Designing a minibinder against a Rikenellaceae transcriptional regulator

The target is a predicted transcriptional regulator from Rikenellaceae.

Target sequence: MNTKITELTRGEEEIMQILWRLGDAVVNDIIARTDEPHPKYTTVATFLKILENKGFVSHTAEGKSHRYFPLIGREEYARGVMSSMLSSYFDGSLAQLVSFFSRHENISAREMDEILEIMRNAKK

Starting binder: SLEEAIEAFFEVSGAPPKDRGLFLRLIRAARKFLRRYFRKQGYSDEIADFYLEVFLNLIVDEIEKLRQ

The predicted pose of the binder on its target:
Amino acid sequence: MNTKITELTRGEEEIMQILWRLGDAVVNDIIARTDEPHPKYTTVATFLKILENKGFVSHTAEGKSHRYFPLIGREEYARGVMSSMLSSYFDGSLAQLVSFFSRHENISAREMDEILEIMRNAKK
Amino acid sequence: SLEEAIEAFFEVSGAPPKDRGLFLRLIRAARKFLRRYFRKQGYSDEIADFYLEVFLNLIVDEIEKLRQ
């Protein structure tokens, strides 16, 4: 069953980006990788609990502390986010997507038609 | 890598070499949009470019599914 990816807050994703780089970590390892000023221990621990409740991480025991690791991969998460964006902003319509981005680069109506025709033929 | 995703997009889309400049303009527009979108949320351009790579891979996958 494909689980729909819940979008993370900025703070939650910052922690996940660190954890994806490290593979697994205790809280102090994560803190060491943040920009200054570093977050408090309890702040990071709270984010990890939230992430665990959301199904993004789990842990093993390591002495009196927990060693956290991701359950969802970095690319897997990003695909969920981009898939949701495609559905939400463009209704999955390739033509709407091409039209939207073409306006940002001053691509002509003729050039848009060429892009769409090439893509239409690839679908065949 | 982003470069590999762009090359895969060109191959699957069927873009001839003469038209790759047009598709690159479209890809640059998408990058500009994603960088702005994620920057508003506090993300770096490096992360936004990773999302662009993933976005291109999703489009490639969808095109390939339609060609089965």

All structures and binding outcomes here are computed predictions, with no measurements behind them.

The starting binder serves as the template, the best design so far. The first candidate changes its phenylalanine 38 to lysine, phenylalanine 50 to leucine and leucine 58 to isoleucine. Phe38 and Leu58 rest on target Met82, and Phe50 on target Arg74, Glu75 and Ala78. Predicted binding weakens relative to the template. No reliable pose emerges; a charge beside Met82 may be unwelcome.

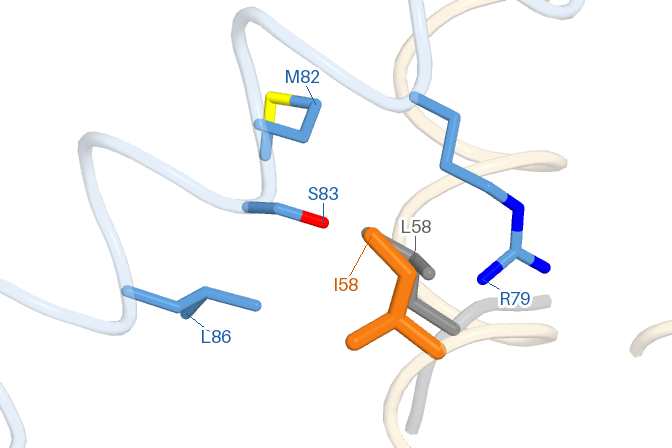
Leucine 58 to isoleucine near target Arg79, Met82 and Ser83, with the old side chain gray, the new orange and the target blue. The close-ups each come from a single predicted structure, whose polar contacts are dashed; some don't hold up in repeat predictions, and the text doesn't count them.

The next candidate changes phenylalanine 50 to serine, tyrosine 51 to phenylalanine and leucine 58 to glutamine, all in helix 3. Tyr51 hydrogen-bonds to target Glu13 and lies against target Ala78, Val81 and Met82. Here, modelled binding gets much worse. The pose is uncertain, but losing both a hydroxyl and nonpolar surface is a plausible cause.

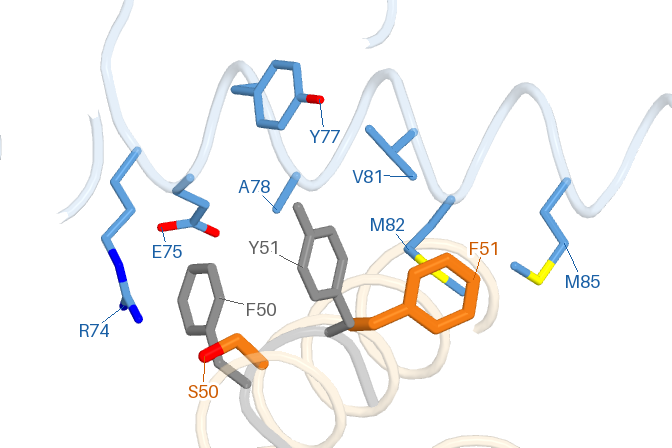
Tyrosine 51 to phenylalanine and phenylalanine 50 to serine, overlaid on the template's pose near target Arg74, Ala78 and Met82.

Now alanine 15 changes to valine, phenylalanine 23 to tryptophan and phenylalanine 50 to glutamate. Ala15 grazes target Ile118, while Phe23 sits against target Ile115, Ile118 and Met119. The expected effect on affinity is strongly detrimental. No dependable placement is found. Tryptophan may be too large, and glutamate could repel target Glu75.

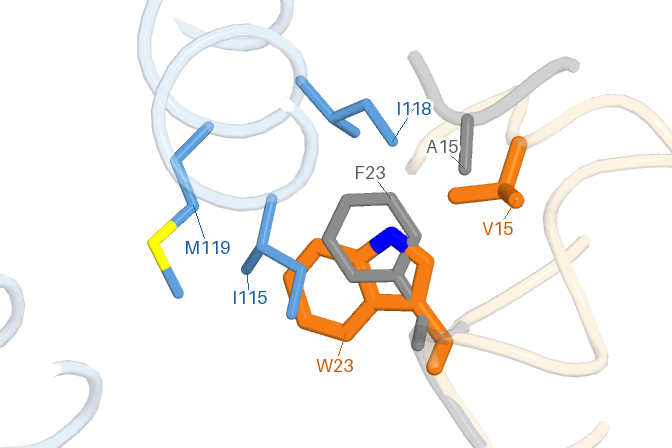
Phenylalanine 23 to tryptophan and alanine 15 to valine near target Ile115, Ile118 and Met119.

Another candidate changes arginine 25 to histidine, tyrosine 51 to valine, leucine 58 to glutamate and isoleucine 63 to methionine. Arg25, in helix 2, forms a salt bridge with target Glu111; Ile63 has no steady partner. A large affinity loss is predicted. The arrangement is unresolved, though the shorter residues at 25 and 51 probably cannot replace the original polar bonds.

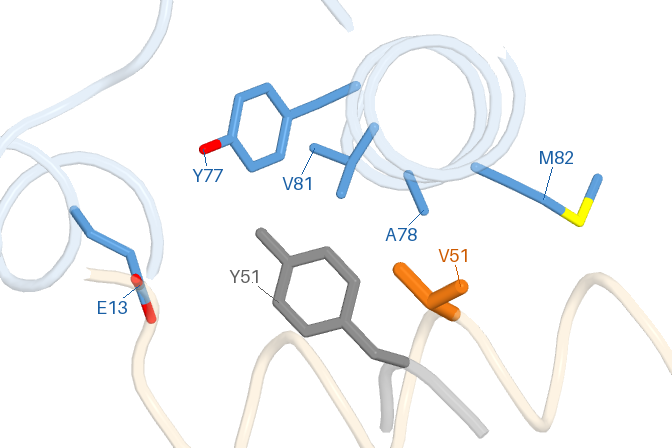
Tyrosine 51 to valine near target Glu13, Ala78, Val81 and Met82.

Next, leucine 26 changes to aspartate, arginine 28 to glutamate, tyrosine 43 to proline and isoleucine 63 to valine. Leu26 nestles against target Val98, Phe101 and Ile115, Arg28 brushes target Glu105, and loop residue Tyr43 hydrogen-bonds to target Glu13. In the model, these changes seem to hurt. There is no trustworthy pose, but burying aspartate among hydrophobic residues would be costly.

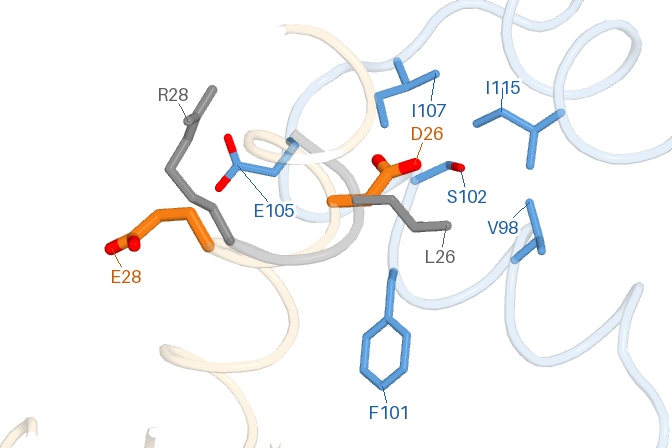
Leucine 26 to aspartate and arginine 28 to glutamate, overlaid on the template's pose near target Val98, Phe101 and Glu105.

The following candidate changes glycine 42 to glutamate, tyrosine 43 to tryptophan and tyrosine 51 to threonine. The Gly42 backbone hydrogen-bonds to target Arg10, and both tyrosines bond to target Glu13. This variant probably binds much worse, by prediction. Its position is unclear; removing both phenolic hydroxyls may leave Glu13 without partners.

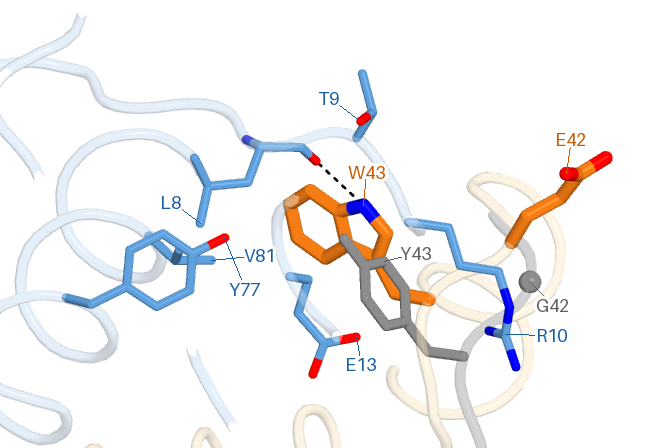
Tyrosine 43 to tryptophan and glycine 42 to glutamate near target Arg10 and Glu13.

Still on the starting template, serine 13 changes to alanine, glutamine 41 to arginine, valine 60 to alanine and arginine 67 to asparagine. Ser13 and Gln41 only skim the target, Val60 has no regular contact, and Arg67 bonds to the backbone of target Ala122. Predicted binding is essentially unchanged, so the template stays. Asn67 bonds to the backbone of target Lys123 and Lys124, and Arg41 to target Arg10, suggesting an even trade at the edges.

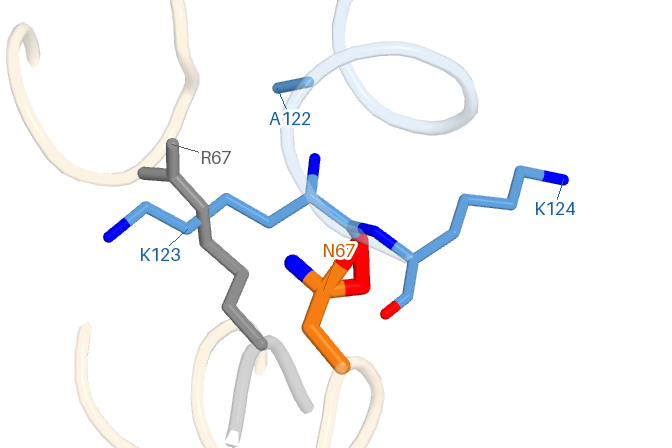
Arginine 67 to asparagine near target Ala122, Lys123 and Lys124.

A further candidate changes valine 12 to alanine, phenylalanine 33 to tryptophan, phenylalanine 38 to tyrosine and glutamate 62 to methionine. Val12 grazes target Ala122, Phe33 meets target Phe100 and Phe101, Phe38 touches target Met82, and Glu62 has no steady partner. Modelled binding gets much better, and this becomes the template. Trp33 additionally reaches target Met85 and His104, Met62 settles on target Gly92 and Leu94, and Tyr38 stays on Met82. Broader hydrophobic burial is the likely reason, though no change is tested alone.

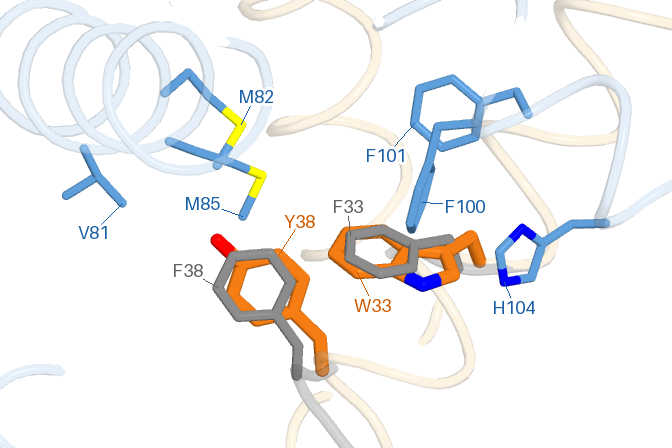
Phenylalanine 33 to tryptophan and phenylalanine 38 to tyrosine near target Met82, Met85, Phe100 and Phe101.

From this template, arginine 25 changes to tryptophan, alanine 29 to isoleucine and isoleucine 63 to methionine. Arg25 pairs with target Glu111, Ala29 faces target Phe101 and Glu105, and Ile63 now touches target Leu94. The expected effect on affinity is very unfavorable. Trp25 lies on target Ile107 and Ile115, while the other positions keep their partners. The added packing apparently cannot repay the lost salt bridge.

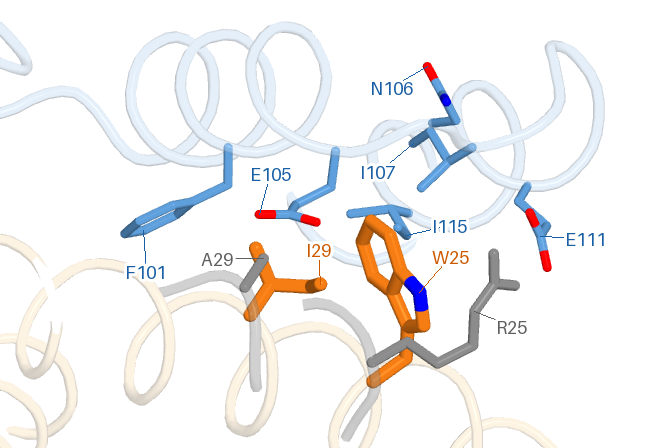
Arginine 25 to tryptophan and alanine 29 to isoleucine near target Phe101, Ile107 and Glu111.

Next, tyrosine 43 changes to glutamine, valine 54 to tyrosine, isoleucine 63 to tryptophan and arginine 67 to methionine. Tyr43 bonds to target Glu13 and Arg67 to target Ala122, while Val54 fits against target Ala78, Arg79 and Met82. Predicted affinity falls sharply. Both hydrogen bonds vanish, and Tyr54 trades Met82 for target Glu75. Trp63 reaches further, to target Met119 and Ala122, but that seems not to compensate.

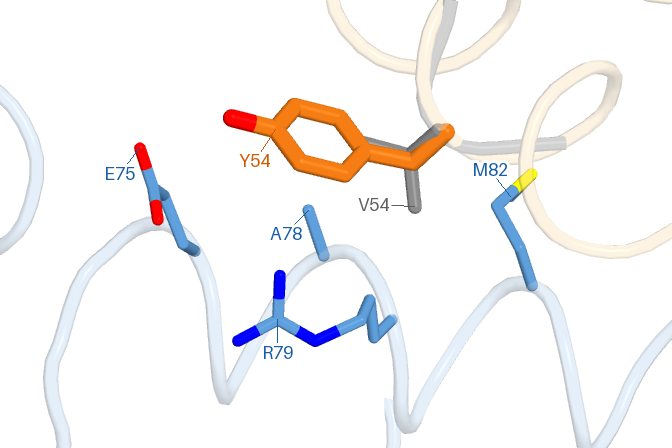
Valine 54 to tyrosine near target Glu75, Ala78, Arg79 and Met82.

In helix 3, tyrosine 51 changes to aspartate, phenylalanine 55 to methionine and aspartate 61 to leucine. Tyr51 bonds to target Glu13, Phe55 sits among target Met82, Leu86, Phe90, Leu97 and Phe101, and Asp61 pairs with target Arg79. The changes seem to hurt modelled binding badly. No convincing pose remains, perhaps because two aromatic anchors and a salt bridge go together.

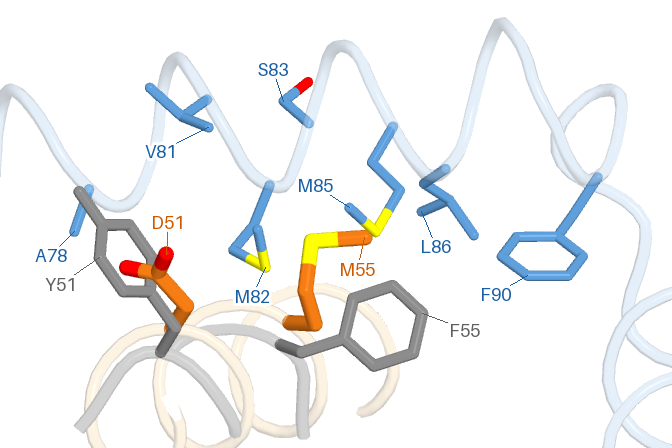
Phenylalanine 55 to methionine and tyrosine 51 to aspartate, overlaid on the template's pose near target Val81, Met82 and Leu86.

Another candidate changes aspartate 19 to asparagine, aspartate 61 to glutamate and leucine 66 to glutamate. Asp19 lies near the like charge of target Glu114, Asp61 pairs with target Arg79, and Leu66 brushes target Lys123. The prediction is that this variant probably binds better, and it becomes the template. Asn19 hydrogen-bonds to Glu114, Glu61 preserves the salt bridge, and Glu66 skims target Leu94. Turning repulsion into a hydrogen bond plausibly contributes.

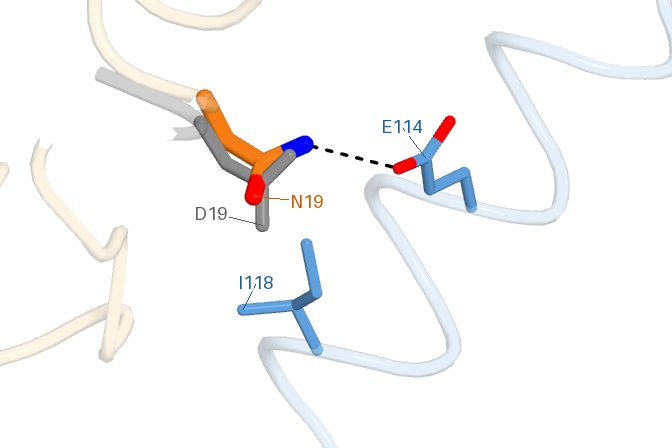
Aspartate 19 to asparagine near target Glu114 and Ile118.

On that template, leucine 22 changes to tyrosine, lysine 32 to isoleucine and leucine 58 to phenylalanine. Leu22 rests on target Glu111, Glu114 and Ile115, Lys32 grazes target Glu105, and Leu58 contacts target Arg79, Met82 and Ser83. Predicted binding is greatly weakened. Tyr22 gains a bond to Glu114, but Phe58 leaves Arg79 and Met82, and binder Leu26 loses Ile115. The larger rings may disturb neighboring packing.

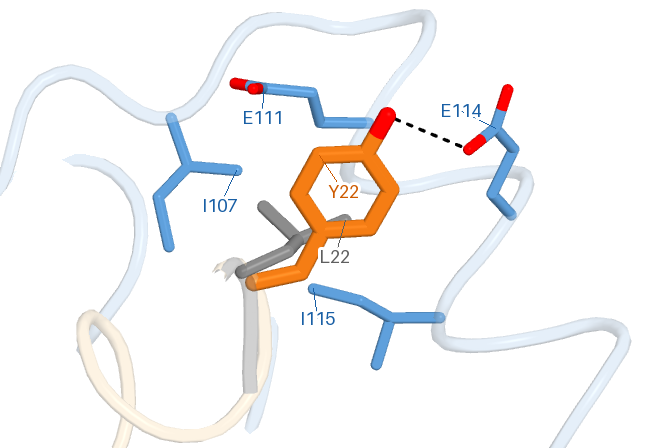
Leucine 22 to tyrosine near target Glu111, Glu114 and Ile115.

Now tyrosine 38 changes to phenylalanine, tyrosine 43 to glutamate and isoleucine 47 to tyrosine. These touch target Met82, Glu13 and Gln17, respectively. Computed binding gets much worse. Tyr47 bonds to Glu13, but Glu43 puts a like charge beside it, binder Tyr51 loses its bond there, and Phe38 hardly reaches Met82. Repulsion probably upsets this polar cluster.

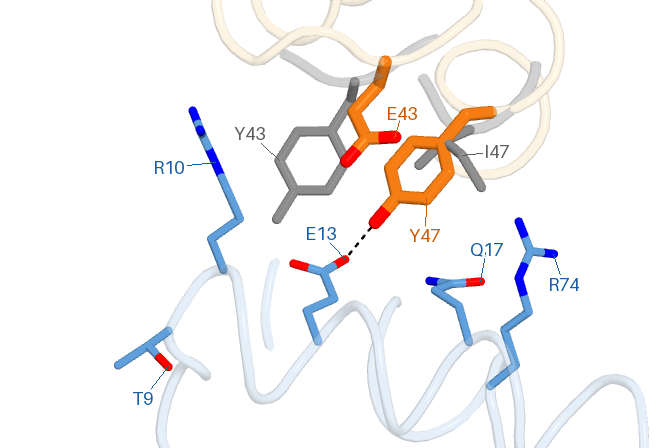
Isoleucine 47 to tyrosine and tyrosine 43 to glutamate near target Arg10, Glu13 and Gln17.

Next, serine 13 changes to tyrosine, leucine 22 to valine and alanine 30 to leucine. Ser13 now touches target Met119, Leu22 spans target Glu111, Glu114 and Ile115, and Ala30 faces target Phe101. The expected effect on affinity is detrimental. Tyr13 gains contacts and Leu30 stays on Phe101, but Val22 keeps only Ile115, and binder Asn19 loses its hydrogen bond. Valine may be too short here.

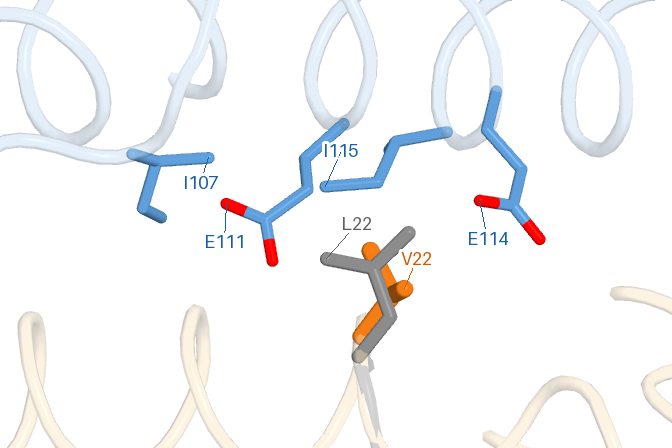
Leucine 22 to valine near target Glu111, Glu114 and Ile115.

A further candidate changes serine 13 to alanine, alanine 15 to valine, glutamine 41 to arginine and methionine 62 to glutamine. Ser13 and Ala15 lie by target Met119 and Ile118, Gln41 bonds to target Arg10, and Met62 covers target Gly92 and Leu94. An affinity loss is predicted. Gln62 finds no steady partner, Arg41 loses the bond, and binder Phe55 slips from target Phe90 and Phe101. Since the changes at 13 and 41 appeared in an earlier neutral candidate, losing methionine is a reasonable suspect.

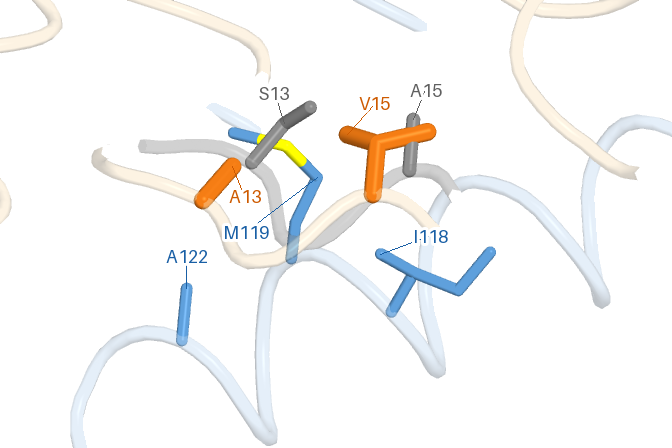
Serine 13 to alanine and alanine 15 to valine near target Ile118, Met119 and Ala122.

The best design carries Ala12, Asn19, Trp33, Tyr38, Glu61, Met62 and Glu66, and is predicted to bind far better than the start, with a confidently modelled interface.

Final binder: SLEEAIEAFFEASGAPPKNRGLFLRLIRAARKWLRRYYRKQGYSDEIADFYLEVFLNLIVEMIEKERQ

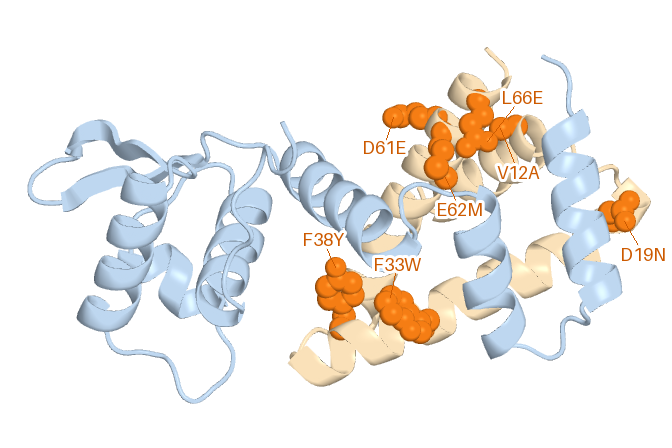
The final complex, with the target pale blue, the binder pale orange and side chains differing from the start as orange spheres.

The predictions favor broad, well-fitted hydrophobic cover from binder helices 2 and 3. Aromatic residues at 33 and 55 and methionine at 62 suit the target surface from Met82 to Phe101. Leucines at 22 and 26 and phenylalanine at 23 cover the region around target Ile115, while Phe50, Val54 and Leu58 line the helix bearing target Ala78 and Met82.

Around this core, the predictions favor tyrosines at 43 and 51 for target Glu13, arginine at 25 for target Glu111, an acid at 61 for target Arg79, and a neutral hydrogen-bond donor at 19 for target Glu114. They disfavor acids beside target glutamates, polar residues in the hydrophobic core, and extra bulk at 22, 54 or 58. Because every candidate combines changes, each preference remains an inference.